The starting design is a 116-residue nanobody (VHH) that has no well-defined position on its target, a pyridoxamine 5'-phosphate oxidase family protein from Pseudomonadota. All structures and binding effects here are model predictions, and experiments might show otherwise.

Target sequence, possibly a single domain of the protein: MKINEVVRLDIRNSVLCWLATVDDQGTPNVTPKEIFTSYGDDRVVIADIASSGSVRNVQAQPKVCVSFVDVFRQRGFKLTGRAKIVQQQDPSFLELGAELLRMAGADFPIRNIICVEVEQVARI

Starting nanobody: QVQLVESGGGLVQPGGRLRLSCAASGFTSSPLTMQWYRQSPGTERELVAAIKGNIDHTDYGDSVKGRFTISRDNAKTTVYLEMNSLKPEDTATYYCSAIQFAVFYWGRGTQVTVSS

This is the structural model for those sequences.
Amino acid sequence: MKINEVVRLDIRNSVLCWLATVDDQGTPNVTPKEIFTSYGDDRVVIADIASSGSVRNVQAQPKVCVSFVDVFRQRGFKLTGRAKIVQQQDPSFLELGAELLRMAGADFPIRNIICVEVEQVARI
Amino acid sequence: QVQLVESGGGLVQPGGRLRLSCAASGFTSSPLTMQWYRQSPGTERELVAAIKGNIDHTDYGDSVKGRFTISRDNAKTTVYLEMNSLKPEDTATYYCSAIQFAVFYWGRGTQVTVSS
Repeated sequence: MKINEVVRLDIRNSVLCWLATVDDQGTPNVTPKEIFTSYGDDRVVIADIASSGSVRNVQAQPKVCVSFVDVFRQRGFKLTGRAKIVQQQDPSFLELGAELLRMAGADFPIRNIICVEVEQVARI
Repeated sequence: QVQLVESGGGLVQPGGRLRLSCAASGFTSSPLTMQWYRQSPGTERELVAAIKGNIDHTDYGDSVKGRFTISRDNAKTTVYLEMNSLKPEDTATYYCSAIQFAVFYWGRGTQVTVSS
């Protein structure tokens, strides 16, 4: 179990996560994401709505880091792992994206899901 | 263009109630996250309540939990803070905040004063 109840609560209470990706030349990119949640005990799913830079990097090189902070409680986590891009036509899109779609509503169409399989968890 | 306008503040006795409203305008779509902060003179702003997405994701500061309720209208253009069992320590300027695409927006604030 990579995502315990403390990490799960921190995900729920954080306004933003910061997704770090790397292109095939080793250049890092860090982009804030608003719509994200845990999926099961070992994944974080992130909605891709307005930006394609993170998706392009994941497609080239899947190693990622996700960080988030509950500013009110001053508690944060850094999750490292590997990401996959789940497109709208993928059979798993609705299952992986169910909570993301509820959070986004009709106003924020989700282009892709960035599905991070968590390999390590560190407190910040 | 973007505006957050708080209303509903005022003077109230201890044990009383108030309902604050925050009207959001100028956004191209409703903000996903809306929050209430408060600030007393000489202190930093503190988060009072947050609503993220639909009503399923609310959070509250420990000092107001069980007494305050954040909610949002069906059009998602107005957020409310229902304040019950008010105490003198709740006296503050209350600020509405909205977050959209990782940008924070702030209202001008409304004063709440709890005193006998």

Numbering runs sequentially along each chain and follows no antibody scheme. Every mutation is in the nanobody, and each variant is built on and compared with the reference, the best design up to that point.

D56Q+I99S is predicted to weaken binding. It removes a negative charge from CDR2 and replaces a branched hydrophobic side chain in CDR3 with a small polar one. Neither the variant nor the starting design docks convincingly, so there are no dependable contacts to explain the result, and the two effects cannot be separated. The starting design remains the reference.

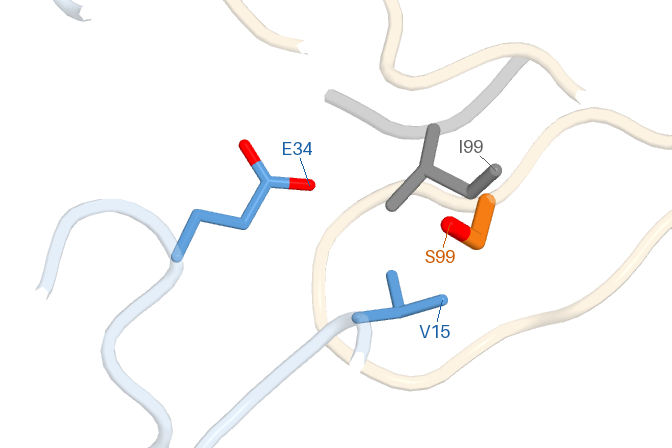
Close-up of I99S with target V15 and E34, showing the old side chain in gray, the new one in orange and target residues in blue. Throughout, dashed lines are the polar contacts of just the one model drawn; the text goes by what most predictions agree on, which may be fewer bonds.

With H57V, predicted binding is weaker. This CDR2 position trades an imidazole ring, which can both pack and form hydrogen bonds, for a shorter, purely hydrophobic side chain. The placement is uncertain before and after, so the loss cannot be tied to a particular interaction. H57 stays.

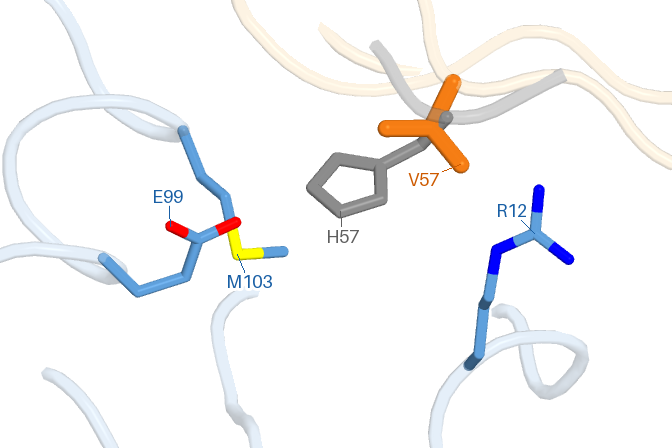
Position 57 in H57V, with target R12, E99 and M103.

D56Y+I99N also gives weaker predicted binding than the starting design. CDR2 receives a large aromatic ring and CDR3 a polar amide, and the nanobody still finds no settled position. Both variants that make position 99 polar fare worse, but both also alter position 56, so either site could be responsible. Neither mutation is kept.

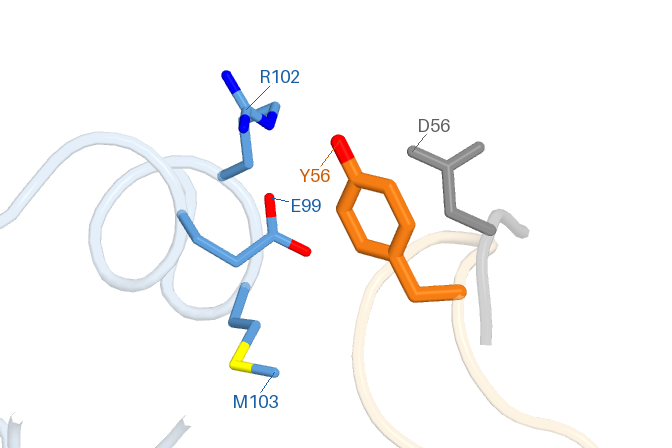
The D56Y mutation, drawn with target E99, R102 and M103.

For Q35N+A102V, the prediction is weaker binding. The pair shortens an amide side chain at the end of CDR1 and adds branching to a small residue in CDR3. The complex remains too uncertain to show whether either side chain fits poorly, and the reference is unchanged.

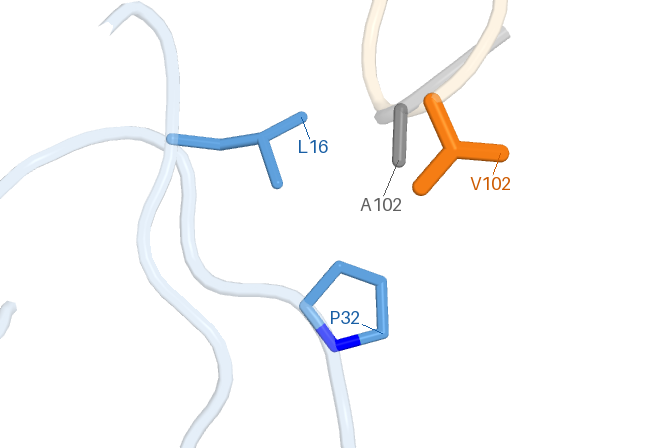
A102V shown alongside target L16 and P32.

S29L+D59L is predicted to strengthen binding. The nanobody now takes up a defined position, with L59 in CDR2 lying against target N13 and F72, while L29 in CDR1 makes no consistent contact. A leucine is a reasonable neighbor for the aromatic ring of F72, and that packing may help the complex settle. However, the mutations arrive together, and L29 could act indirectly through the shape of its loop. This variant becomes the reference.

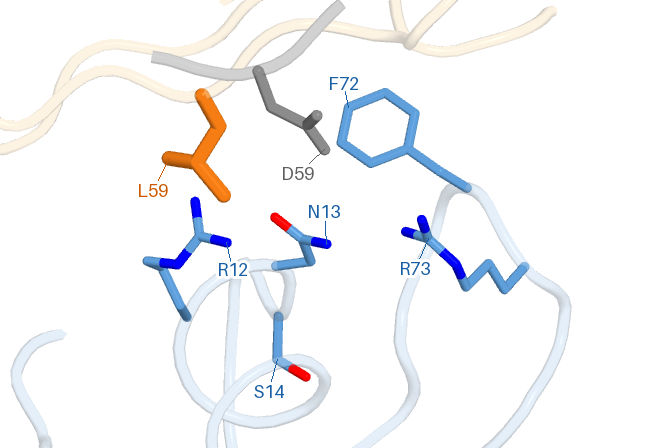
D59L with target R12, N13, S14, F72 and R73.

T33S is predicted to weaken binding relative to the new reference. In CDR1, T33 forms a hydrogen bond to target E34. Serine keeps the hydroxyl and lacks only a methyl group, yet the defined binding position is lost. The branched shape of threonine may hold the hydroxyl in place or provide packing of its own. T33 is retained.

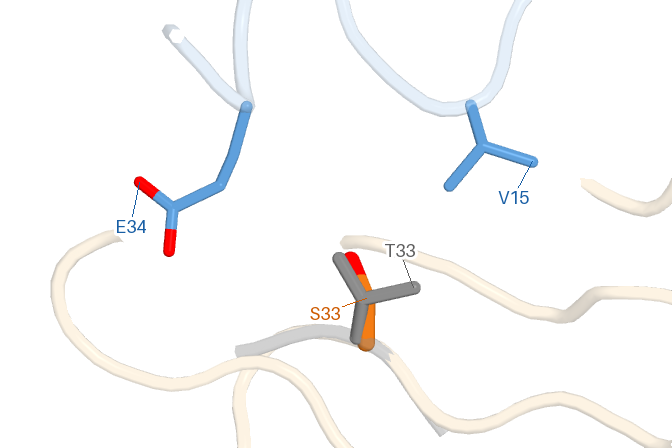
T33S in close-up, with target V15 and E34.

Predicted binding is much weaker with L59F+A102Y. In the reference, L59 rests on target N13 and F72, and A102 in CDR3 rests on target P32. With aromatic rings at both positions, the nanobody can no longer be placed reliably. Crowding is a plausible cause, particularly where tyrosine replaces a single methyl group, though neither mutation is tested alone. Both are dropped.

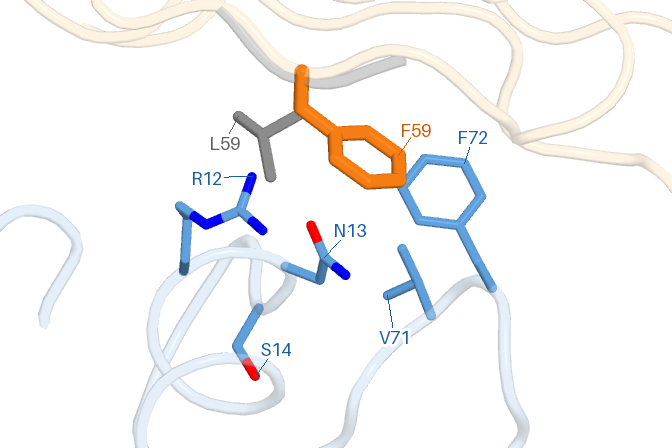
L59F with target R12, N13, S14, V71 and F72, the variant being overlaid on the reference's pose.

F101I leaves predicted binding about the same. The CDR3 residue F101 contacts the target's A50, whereas isoleucine has no lasting partner. Elsewhere, the nanobody's N54 gains a backbone-to-backbone hydrogen bond with target M103. Either the gain offsets the loss or the ring contributes little in the first place. The reference keeps F101.

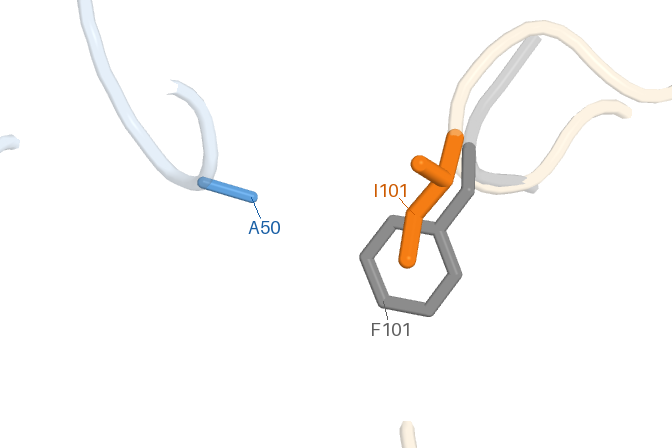
The F101I mutation with A50 of the target.

T58P+L59D is predicted to weaken binding. T58 in CDR2 has no regular contact to lose, but L59 gives up its packing against target N13 and F72, and the variant has no dependable docking position. Proline removes a backbone NH and restricts the chain's geometry, so it could disturb this stretch without touching the target. The pair does not reveal whether the proline or the restored aspartate is responsible, and it is set aside.

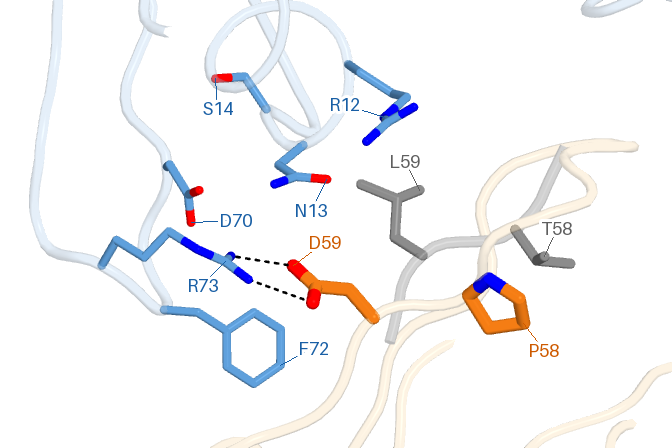
T58P+L59D, drawn with target R12, N13, S14, D70, F72 and R73.

With G53L, predicted binding is stronger. G53 in CDR2 only grazes target M103, and the leucine has no persistent target contact, so the gain appears to be indirect. Replacing a flexible glycine may favor a different loop conformation, and the surrounding contacts do rearrange. The nanobody's L29 now packs against target D107, and its T33 against target V15. Its K52 gains a hydrogen bond to the backbone of target R12 while losing those to the backbone of V15 and E34, and its H57 leaves target M103. G53L is carried forward, making the reference S29L+G53L+D59L.

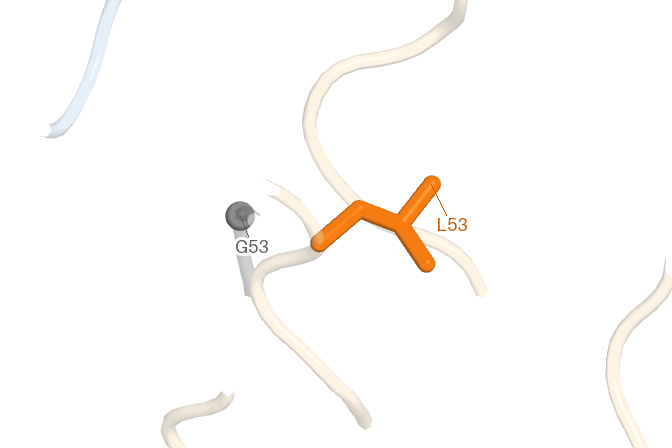
G53L with the old binder overlaid on the new pose, and no target residue near enough to draw.

F101R makes little difference to predicted binding. In the current arrangement, F101 packs against target F108 and uses its backbone to hydrogen-bond to target E34. Arginine loses the packing but keeps the hydrogen bond, which needs no particular side chain. Together with F101I, this suggests that the aromatic ring is dispensable. The mutation is not adopted.

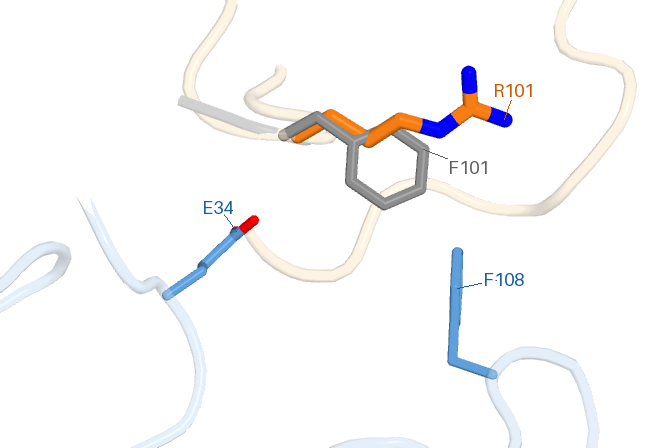
Position 101 in F101R, with target E34 and F108.

L59D, this time alone, is predicted to strengthen binding. Leucine simply packs against target N13 and F72. Aspartate preserves the F72 contact, hydrogen-bonds to N13 and forms a salt bridge with target R73. It also brings a negative charge near target D70, and the nanobody's framework residue K65 now lies near the like-charged R73, but the new polar interactions appear to outweigh these repulsions.

Aspartate is the original residue here, present both in the poorly placed starting design and in T58P+L59D. Its value therefore seems to depend on the rest of the nanobody, which now has L29 and L53 and no proline at 58. The reference becomes S29L+G53L.

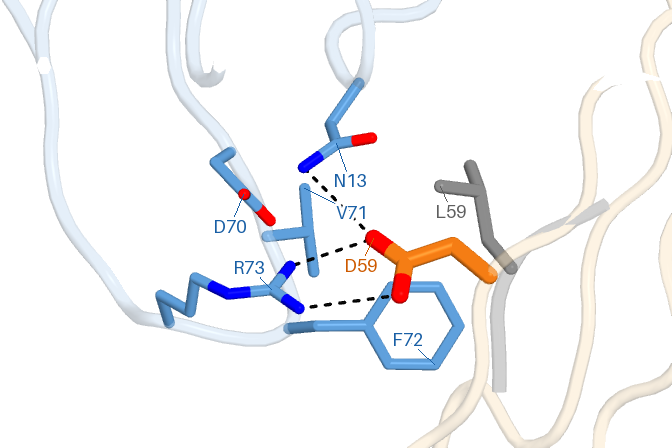
L59D with target N13, D70, V71, F72 and R73.

S30G+F101G gives stronger predicted binding. In CDR1, S30 only brushes target D107 and F108, whereas G30 forms a backbone hydrogen bond to D107. In CDR3, G101 gives up the packing on F108 and the hydrogen bond to E34, keeping just a marginal contact with E34. Glycine may let CDR1 approach the target more closely, and removing the ring at 101 may make room near F108. The contacts point toward position 30, but no variant separates the two. Both mutations join the reference.

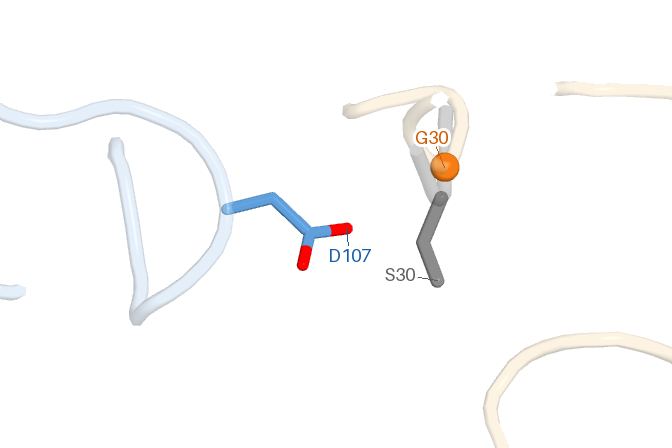
The S30G mutation with target D107.

K52S+D59F is predicted to weaken binding sharply. In the reference, K52 hydrogen-bonds to the backbone of target R12 and S14, while D59 engages target N13, F72 and R73. Serine is probably too short to reach the same backbone groups, and phenylalanine can form neither the hydrogen bond nor the salt bridge of aspartate. With both CDR2 positions altered, the binding arrangement becomes unreliable. Both variants carrying F59 fare very poorly, although each includes a second mutation. K52 and D59 stay.

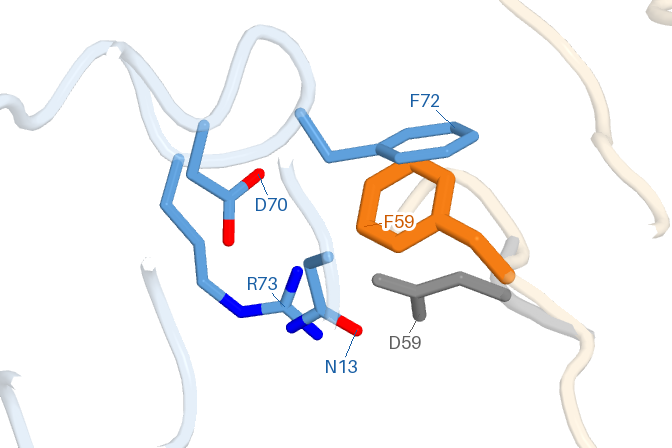
D59F with target N13, D70, F72 and R73, shown by overlaying the variant on the reference's pose.

For I99N alone, predicted binding is weaker. I99 in CDR3 makes a hydrophobic contact with target V15, and asparagine exchanges it for a hydrogen bond to target E34. The backbone of the nanobody's G101 also bonds to E34, but its G30 loses the bond to target D107 and its A102 no longer packs against target L16. The added bonds to E34 apparently fail to compensate. A preference for a hydrophobic residue here also fits the earlier pairs containing I99S and I99N. The reference keeps I99.

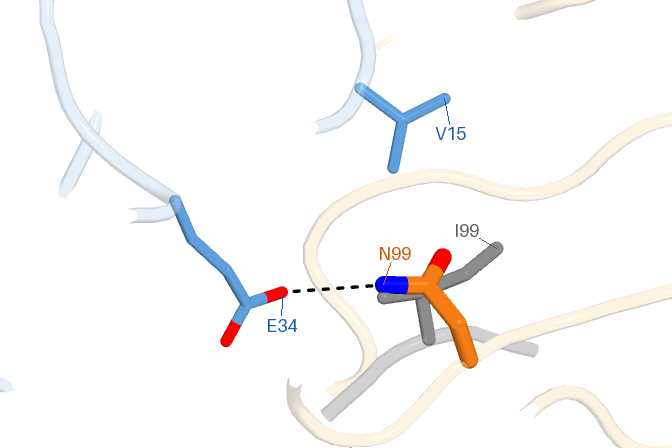
I99N in close-up, with target V15 and E34.

N54M is predicted to weaken binding. N54 in CDR2 packs against target M103 and hydrogen-bonds to the backbone of M103 and A104, at the end of a target helix. Methionine retains the packing and loses the hydrogen bonds. Helix ends expose backbone groups that need polar partners, which probably explains why a small amide suits this spot better than a longer hydrophobic chain. N54 is kept.

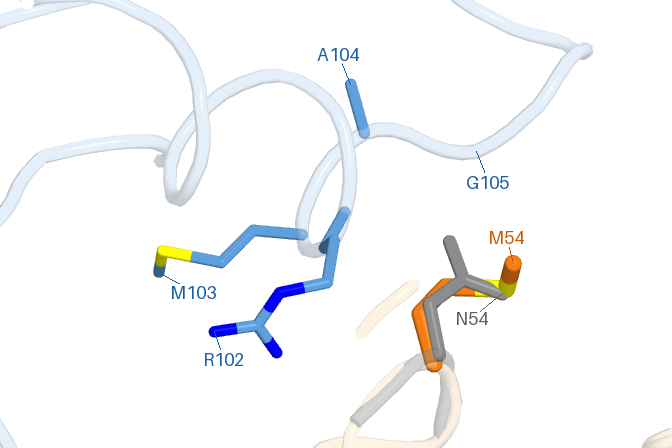
N54M drawn with target R102, M103, A104 and G105.

With D59E+F104V, predicted binding is far weaker. Glutamate keeps the salt bridge to target R73 and the packing on F72, and it no longer sits close to D70, but its hydrogen bond to N13 is reduced to simple contact. In CDR3, F104 lightly touches target V15 and L16, and valine loses even that. The backbone of G101 gains a hydrogen bond to target E34. These modest shifts do not readily explain so large a drop. The longer acid may fit less well, or F104 may support the shape of CDR3, but the pair cannot distinguish these possibilities. Neither mutation is carried forward.

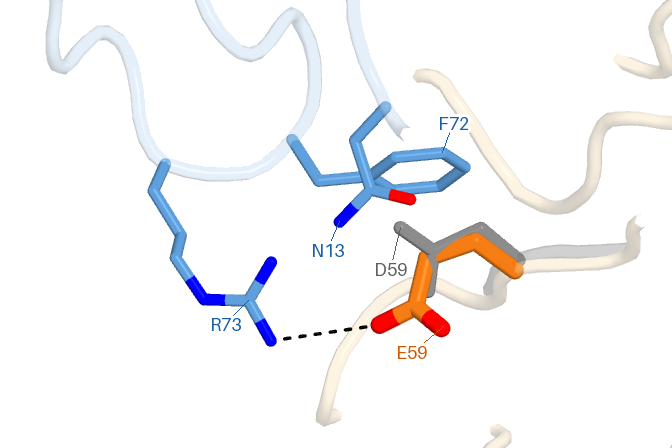
The D59E mutation with target N13, F72 and R73.

The best design overall is S29L+S30G+G53L+F101G, with position 59 back at its original aspartate. Its predicted binding is much stronger than that of the starting design, and its interface is modelled with confidence.

Final nanobody: QVQLVESGGGLVQPGGRLRLSCAASGFTLGPLTMQWYRQSPGTERELVAAIKLNIDHTDYGDSVKGRFTISRDNAKTTVYLEMNSLKPEDTATYYCSAIQGAVFYWGRGTQVTVSS

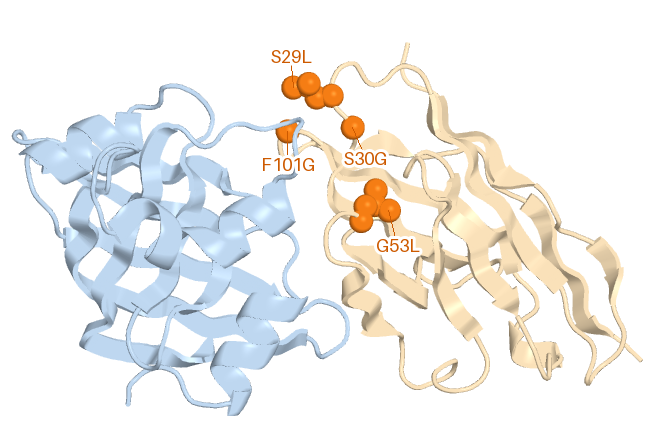
The whole final complex, with the target in pale blue, the nanobody in pale orange and the side chains that differ from the start as orange spheres.

Against this target, the predictions favor a binder that combines precisely placed polar groups with compact hydrophobic contacts. CDR2 supplies most of the polar interactions. Position 52 has a long hydrogen-bond donor, lysine, that reaches the backbone of target R12 and S14. Position 54 favors an amide for the backbone of target M103 and A104, with I55 packing against target R102 and M103. H57 lies against target R12 and bonds to N13, and position 59 favors a short acid that can engage both N13 and R73 of the target.

Hydrophobic contacts surround these. The nanobody's T33 and I99 cover target V15, and its small A102 fits against target L16 and P32. Its framework L47 meets target V71 and F72, and its A50 also meets F72. In CDR1, L29 packs against target D107 and F108 and L32 against target E34, I35 and F108, while glycine at 30 offers its backbone to D107. Leucine is favored over glycine at 53, apparently for its effect on the loop, and position 101 needs no large side chain.

The predictions argue against trimming T33 to serine, replacing N54 or H57 with a purely hydrophobic residue, and making position 99 polar. With less certainty, because the mutations come in pairs, they also disfavor aromatic rings at 59 and 102, glutamate at 59, proline at 58, and smaller side chains at 52 and 104.